The target was DNA polymerase III subunit epsilon from Alphaproteobacteria.

Target sequence: MSEIVRVFLDTETTGLSTTQKDEHGFHRIVEIGCVKTVNGCVQDKFHCYVNPGRPVPARAQEVHGLTQSFLSQFQPFEKIYQSFVDFVKGHVLVIHNARFDMEFLNWELFQLQQEPLDNPVEDTLVLARKKFPGSPASLDALCRRFRIDLSQRSYHGALLDAQLLREVYQEMFKEQAVLNFSAQVSAEQIDRPRVVRAPRSFDISPKEAEDHETALLNLKK

Starting minibinder sequence: MREELARILSREEEEELERRIREAAERGELSEEDVALIFRHYIRNREYFRSNPVFRFLREWERRR

Predicted complex (target, then binder):
């Protein structure tokens, strides 16, 4: 029996883009939440708040509820990144809309002279769109589809959302297993996503191609 | 360079872009926004990021700040 280790990961940030500064500089990560599973069973969790060293815009605070005052008591990314990298090293990352979080994580690592993450990545937004064509595929929509309780969620919290993502992931493949009940469905007979290398998971989507087309460069020849 | 970063490039175009990035980095002509855009381009489009010479140029720029 092969061992399958997955890390369900979510981040919160000060903004939506790694490449567009506001009046306070580049946007930064403010929270990281991870749930590690071995063969589908929760084994460990990683959770930290990150001092971004900059103000938190009101729009970001409306999403995650984290203020500059609250975050100022925690360590900056440069003090916690090694613990995070060690926690995820060698494991498949499961992330909803993975390009977003991976770009933020890798941009933070680059600014510290560290190598980008090379973990295989499974993007649950992509997987959900393939499994349920034409249906809403947000984390909230998938939670409602699988009747996963959202009553405790006033704000987007990275650890809570990583936990919800794990539950959604389990239901997505459990639903397929139930449909195949009459077969020998002792285990991993359901179509699970292949592990995809992180660079290939970042191939350009139409939305991200538009971001590139609208970007302006100040570089001279 | 920003326009090139916004589209898919041929291998020849990528090689020329890498040369221009190196030269701009050596001359201290990259802005922080330029570096962020270059980094995102290569992270999105490269399968072999550890040995990519662009990251060495960008790291050198970062040290000079």
């Amino acid at each position: 029996m092969s061992e399958i280790v997955r890390v369900f990961l979510d981040t919160e940030t000060t903004g939506l883009s790694t490449t567009q500064k506001d009046e306070h500089g580049f946007h930064r990560i403010v929270e990281i939440g991870c749930v590690k599973t071995v063969n589908g069973c929760v084994q460990d969790k990683f959770h930290c708040y990150v001092n971004p060293g900059r103000p938190v815009p009101a729009r970001a605070q409306e999403v995650h509820g984290l203020t500059q005052s609250f975050l100022s008591q925690f360590q900056p990314f440069e003090k916690i990144y090694q613990s995070f990298v060690d926690f995820v090293k060698g494991h498949v990352l499961v992330i909803h809309n993975a390009r977003f979080d991976m770009e933020f994580l890798n941009w933070e690592l680059f600014q510290l002279q560290q190598e980008p993450l090379d973990n295989p990545v499974e993007d649950t937004l992509v997987l959900a769109r393939k499994k349920f064509p034409g249906s809403p595929a947000s984390l909230d929509a998938l939670c409602r589809r699988f009747r996963i309780d959202l009553s405790q969620r006033s704000y987007h919290g990275a650890l809570l959302d990583a936990q919800l993502l794990r539950e959604v992931y389990q239901e997505m493949f459990k639903e397929q297993a139930v449909l195949n009940f009459s077969a020998q469905v002792s285990a991993e007979q359901i179509d699970r996503p292949r592990v995809v290398r992180a660079p290939r998971s970042f191939d350009i989507s139409p939305k991200e191609a538009e971001d590139h087309e609208t970007a302006l460069l100040n570089l001279k020849k | 360079m920003r326009e090139e970063l916004a589209r898919i490039l041929s291998r020849e175009e990528e090689e020329e872009l890498e040369r221009r990035i190196r030269e701009a980095a050596e001359r201290g002509e990259l802005s922080e926004e330029d570096v962020a855009l270059i980094f995102r381009h290569y992270i999105r489009n490269r399968e072999y990021f550890r040995s990519n010479p662009v990251f060495r140029f960008l790291r050198e720029w970062e040290r000079r700040r």

All structures and binding effects described here were predicted by computation, and none was measured.

## Round 1: F39D

F39, in the binder's second helix, lay against target residues N106, W107 and F110. Replacing it with aspartate was expected to give a much weaker binder. The variant could not be placed reliably on the target. The change probably cost a large nonpolar contact while putting a charge beside aromatic rings that could not compensate for it.

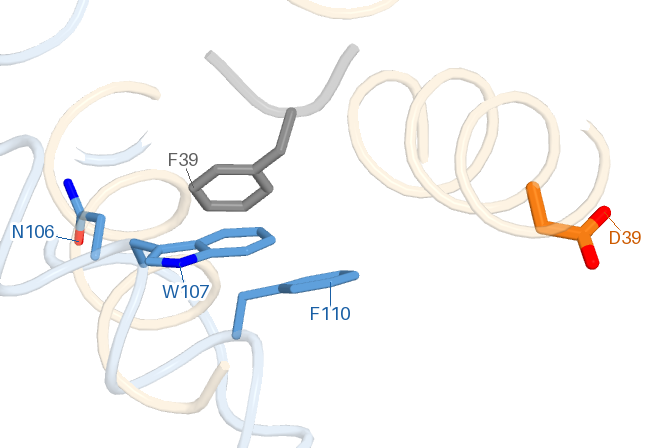
F39D overlaid on the starting pose near N106, W107 and F110, with the old side chain gray, the new one orange and target residues blue. Throughout, dashed lines are the polar contacts of just the one model drawn; the text counts only contacts that most of the models share.

## Round 2: R63Y

R63, near the end of the binder's third helix, only grazed target Q113. The tyrosine variant was expected to be a far weaker binder, and its position on the target was uncertain. So light an original contact did not explain the size of the effect.

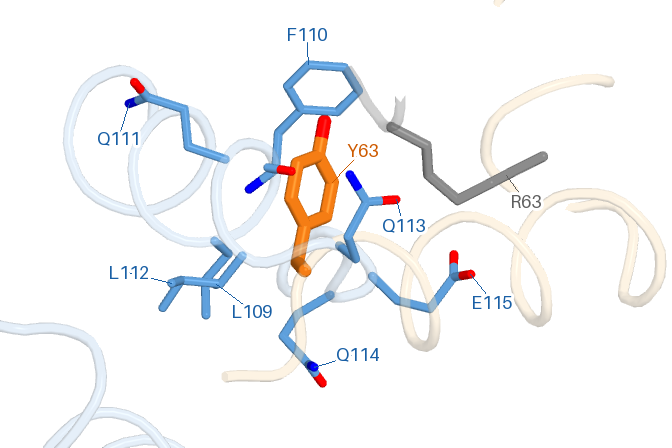
R63Y overlaid on the starting pose near target F110, Q111, Q113 and E115.

## Round 3: R27N/F39Y

Binder R27, in the first helix, had no lasting contact with the target, while F39 met target N106, W107 and F110. A much weaker binder was expected from the pair, and no dependable complex emerged. The added hydroxyl at position 39 may have been hard to accommodate against the aromatic patch, although R27N could also have contributed.

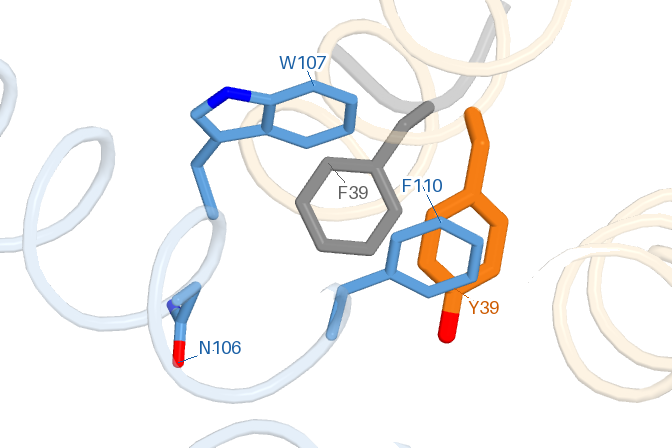
F39Y overlaid on the starting pose beside target N106, W107 and F110.

## Round 4: A36N/I43F/R59E

In the binder's second helix, A36 sat against target T19, F26 and W107, and I43 against target P116. Binder R59 touched target F110 and formed a salt bridge with target E115. The triple variant was expected to be a much weaker binder, with no well-defined placement. Larger side chains at 36 and 43 could have crowded the interface, and glutamate at 59 could have repelled target E115. These possibilities were not separated.

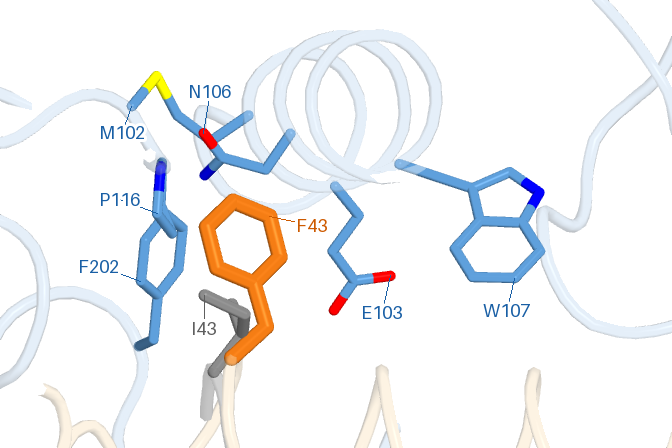
I43F overlaid on the starting pose near target E103, N106, W107 and P116.

## Round 5: M1R

The binder's N-terminal M1 made no persistent contact with the target. With arginine there, the design was expected to be a far weaker binder and could not be positioned with confidence. The contacts offered no explanation. The starting pose may have been easy to disrupt, which argued for caution in interpreting the earlier losses.

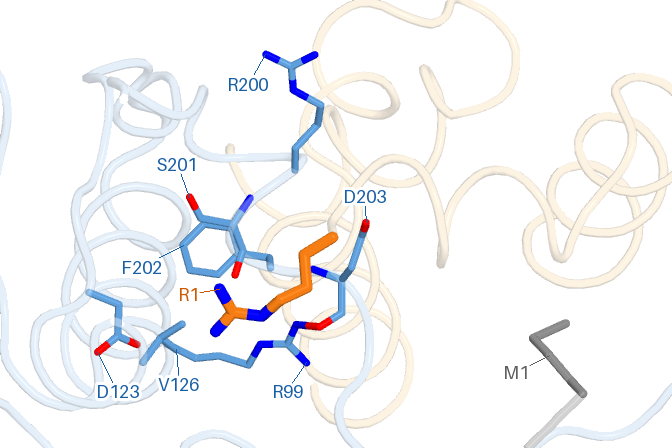
M1R overlaid on the starting pose near target R99, R200, F202 and D203.

## Round 6: L5F/H41F/E62L

Binder L5, in the N-terminal loop, and H41, in the second helix, had no regular target partners. E62, in the third helix, brushed target Q111 and Q113. Together the changes were expected to make a stronger binder, and all three entered the baseline.

F41 now rested against target H212 and L62 against target F110, while F5 stayed out of contact. The binder moved somewhat, losing the salt bridge from its E33 to target K21 and the contact from its V35 to target F110. The added nonpolar packing plausibly outweighed those losses, but no single change could be credited.

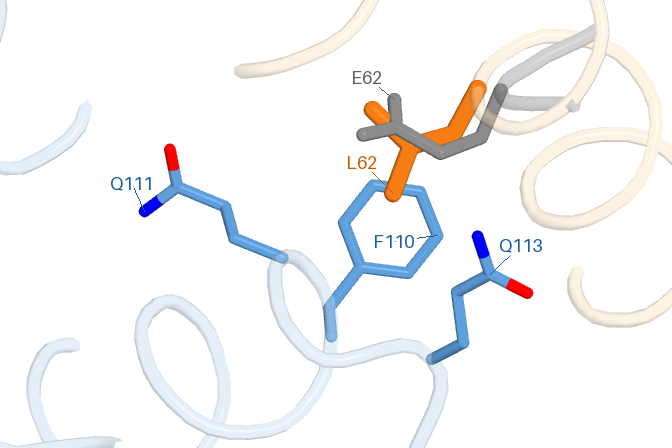
E62L beside target F110, Q111 and Q113.

## Round 7: L30A/R40H

L30, in a binder loop, lightly touched target L219. Binder R40 hydrogen-bonded to target T19 and lay against both T19 and E103. Compared with the new baseline, this variant was expected to be a much weaker binder, and its placement was unreliable. Histidine, shorter and mostly neutral, may have failed to reproduce arginine's reach and charge near target E103. An effect of L30A remained possible.

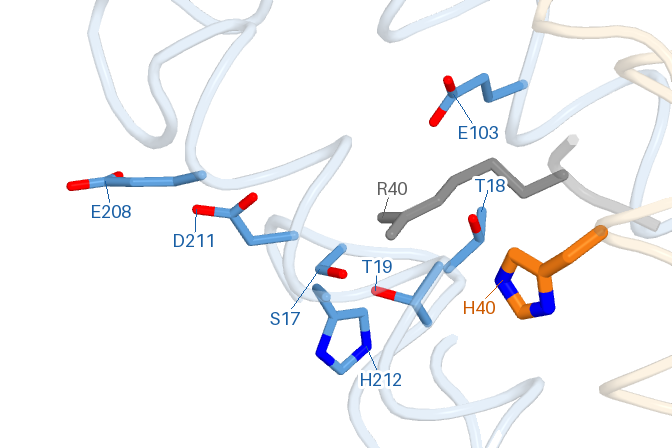
R40H near target S17, T19, E103 and D211.

## Round 8: M1N/R44V/R46Y

Binder M1 and R46 had no stable target contacts. R44, in the second helix, formed a salt bridge with target E103 and also lay against the like-charged target R99. The combination was expected to yield a far weaker binder, and no credible pose was found. Valine could not form the salt bridge, a plausible cause, but a change at position 1 had already been disruptive alone.

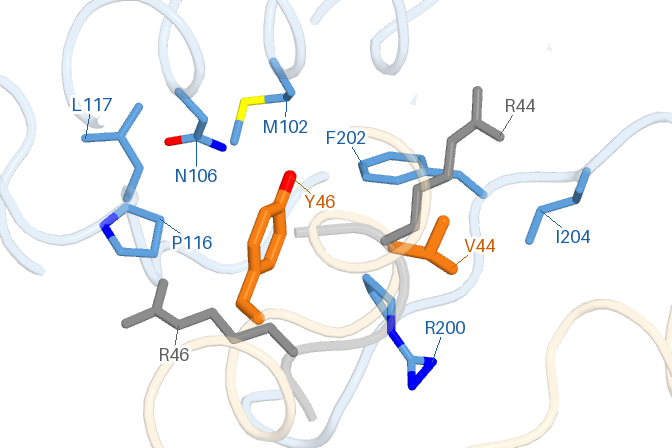
R44V and R46Y near target M102, N106, P116 and L117.

## Round 9: E33D/A36D

Binder E33 touched target K21, and binder A36 fitted against target T19, F26 and W107. The double aspartate variant was expected to be a weaker binder. It adopted a different pose, in which D33 had no consistent partner. D36 touched and hydrogen-bonded to target T19 but no longer met F26 or W107. The new hydrogen bond apparently did not repay the lost packing, though the two changes shared the result.

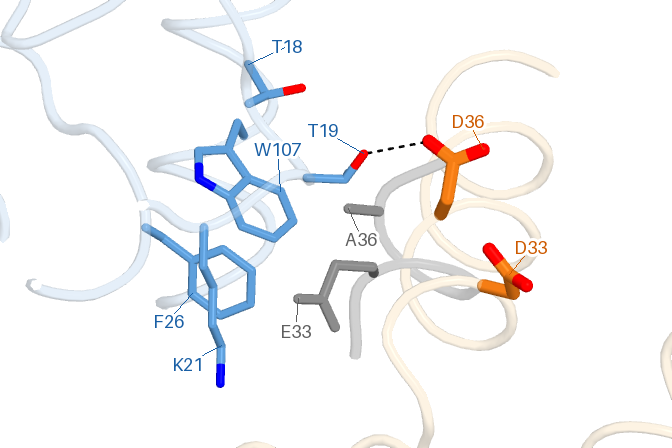
A36D and E33D near target T19, K21, F26 and W107.

## Round 10: E32K/R44T/R59S

Each original binder residue formed a salt bridge: E32 with target K21, R44 with target E103, and R59 with target E115. E32 also touched target F26, and R44 target R99, while R59 met target F110 and hydrogen-bonded to the backbone of Q113. A much weaker binder was expected, and the variant had no trustworthy placement. Removing these charge pairs together, with lysine introduced near target K21, was the likely reason.

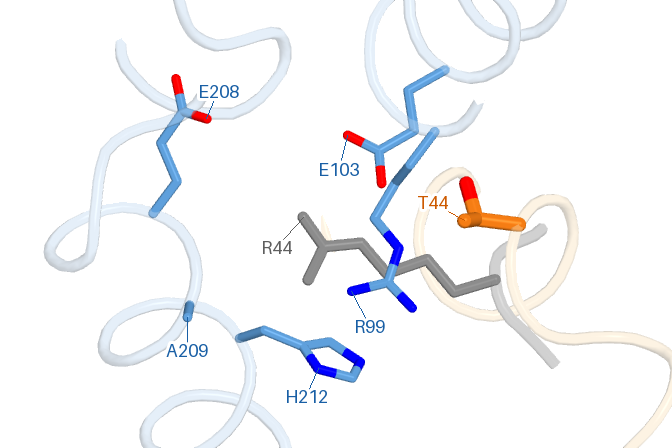
R44T overlaid on the baseline pose near target R99, E103 and E208.

## Round 11: F55L

F55, in the binder's third helix, lay against target F110. Leucine at this position was expected to give a stronger binder, and it joined the baseline. L55 kept the contact with target F110 as the binder adjusted its position. This isolated change suggested that a smaller, more flexible nonpolar side chain fitted the target ring better than another phenylalanine did.

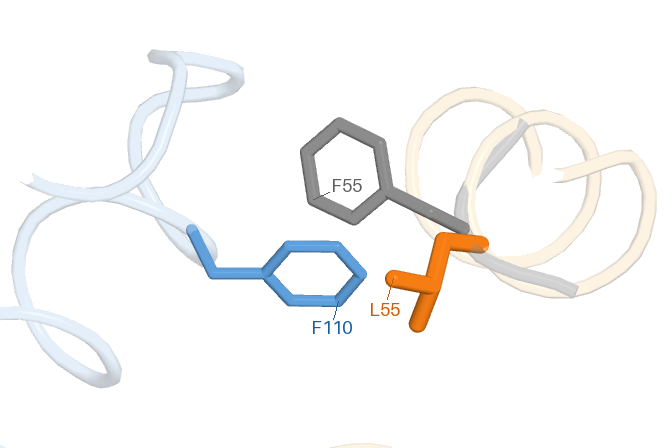
F55L beside target F110, with the previous binder overlaid on the new pose.

## Round 12: E33I/F39I/N45D

Binder E33 touched target K21 and F26, F39 met target N106, W107 and F110, and N45 had no sustained contact. The variant was expected to be a far weaker binder than the updated baseline, and its binding mode was unresolved. Isoleucine kept position 39 nonpolar but lacked a broad, flat ring. A need for that shape would fit the aspartate result, and tyrosine's hydroxyl might have been a separate obstacle, but only F39D was tested alone.

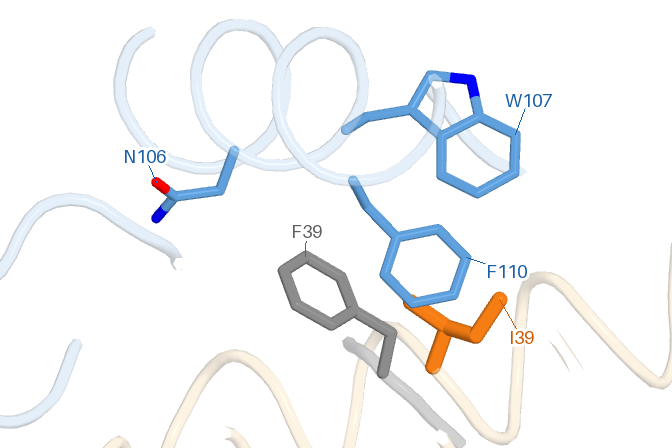
F39I beside target N106, W107 and F110.

## Round 13: F41Q/R44Y/Y48L

Binder F41 rested on target H212. R44 lay near target R99 and formed salt bridges with target E103 and D211, while binder Y48 touched target P116 and hydrogen-bonded to target R197. These changes were expected to produce a much weaker binder.

Q41 kept contact with target H212 and added a hydrogen bond. Y44 hydrogen-bonded to target R99 and E103 and reached target I204, but L48 lost contact. In the altered pose, binder R40 lost its salt bridge to target D211 and binder I43 left target P116. The new hydrogen bonds seemingly could not replace the lost charge pairs and packing.

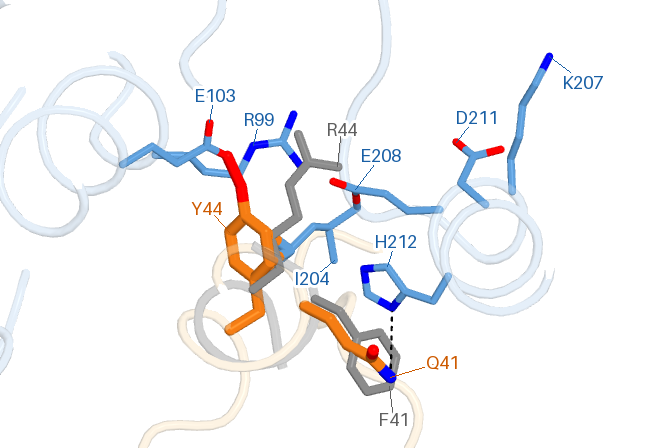
R44Y and F41Q near target R99, E103, D211 and H212.

## Round 14: I38L/R63K

Binder I38 made only marginal contact with target A215 and L219, and binder R63 lay against target Q113. Although both changes were conservative, the result was expected to be a weaker binder.

L38 grazed target H212, and K63 stayed against target Q113. The binder moved, bringing its A24 against target L219 and letting its R27 hydrogen-bond to that residue's backbone. However, binder R40 lost its salt bridge to target D211, and binder R44 packed less against target E103. These losses at a distance may have outweighed the gains.

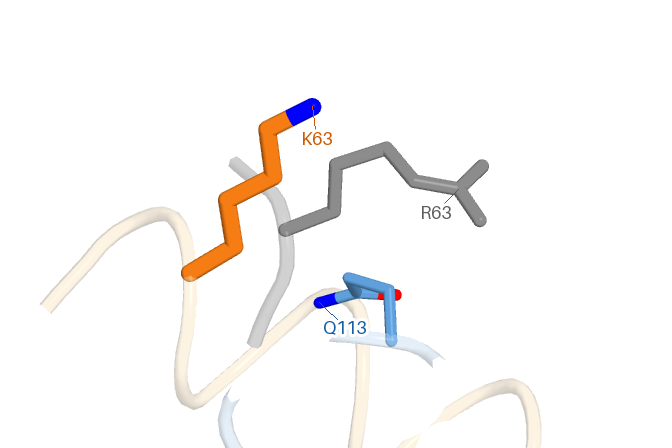
R63K beside target Q113.

## Round 15: D34E/R63D

D34, in the binder's second helix, skimmed target N218 and L219, and binder R63 touched target Q113. The pair was expected to make a weaker binder. E34 had no lasting partner, whereas D63 kept contact with target Q113 and hydrogen-bonded to it. After a small repositioning, binder R59 gained packing against target E115, and binder R40 again lost its salt bridge to target D211. The local contacts did not clearly account for the decline.

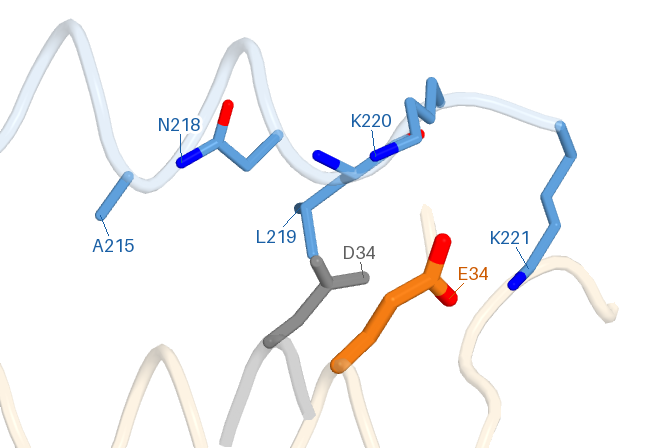
D34E near target A215, N218 and L219.

## Round 16: E32M/E33M/R44K

Binder E32 formed a salt bridge with target K21 and touched target F26, while E33 lay against both. R44 paired with target E103 and D211, close to target R99. The variant was expected to be a much weaker binder.

M32 met target F26 and W107 but could not pair with K21, and M33 kept the old contacts. K44 lost the salt bridges yet remained beside target R99. As the binder moved, its R40 gained bonds to target S17 and E103, and its R50 paired with target D118. Binder A36 left target T19, and I43 left target P116. Positive charge alone appeared insufficient at position 44, although the methionines confounded that inference.

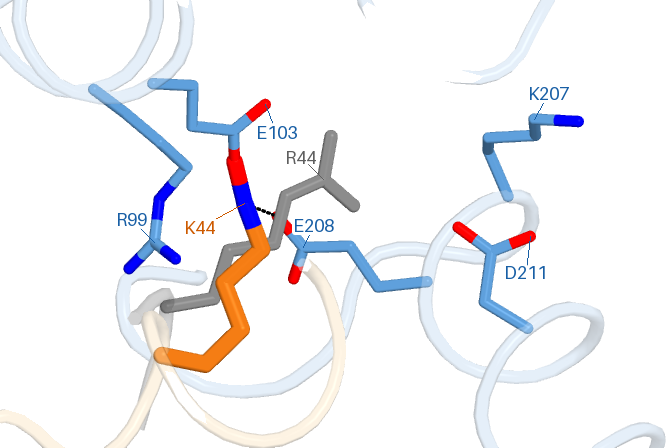
R44K near target R99, E103 and D211.

## Round 17: I38V/P53L

Binder I38 was in slight contact with target A215 and L219, and P53, in the third helix, had no regular partner. A stronger binder was expected from this pair, and both changes were retained. Neither new side chain consistently touched the target, but the binder resettled and its V35 regained contact with target F110. The benefit was probably indirect. Valine may have allowed closer seating, or replacing proline may have steadied the helix.

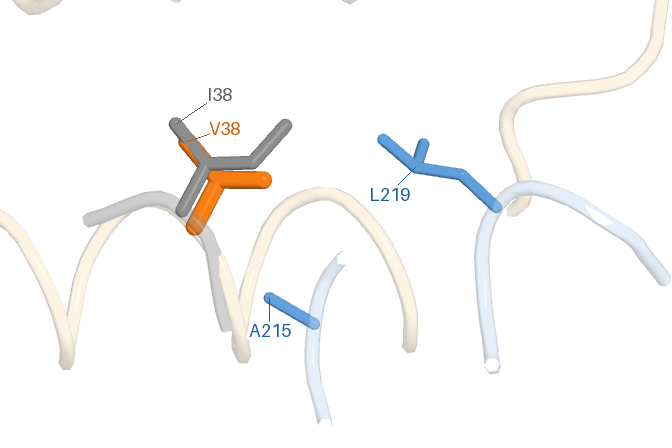
I38V near target A215 and L219.

## Final design and target preferences

The best design carried L5F/I38V/H41F/P53L/F55L/E62L. It was expected to be a far stronger binder than the starting sequence, and its interface was predicted with confidence.

Final sequence: MREEFARILSREEEEELERRIREAAERGELSEEDVALVFRFYIRNREYFRSNLVLRFLREWLRRR

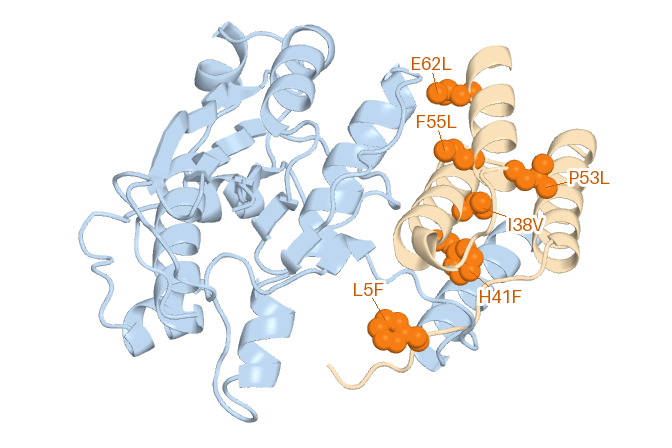
The final complex, with the target pale blue, the binder pale orange and side chains that differ from the start shown as orange spheres.

The predictions favored nonpolar coverage of the target helix bearing N106, W107 and F110. Binder F39 lay against this patch, and V35, L55, L58 and L62 surrounded target F110. Phenylalanine was preferred at 39, and leucine over phenylalanine at 55. A small alanine at 36 suited target T19, F26 and W107, while binder I43 covered target P116 and F41 met target H212.

Around this core, the predictions favored an acidic side chain at binder position 32 for target K21, and arginines at 40 and 44 near target E103, at 59 for target E115, and at 63 beside target Q113. Most of these preferences rested on combined changes and remained tentative.

The predictions argued against polar or charged replacements at 36 and 39, against removing the salt bridges at 32, 44 and 59, and against trading packing for extra hydrogen bonds. Positions outside the interface also needed care, since changes there accompanied both predicted gains and predicted losses.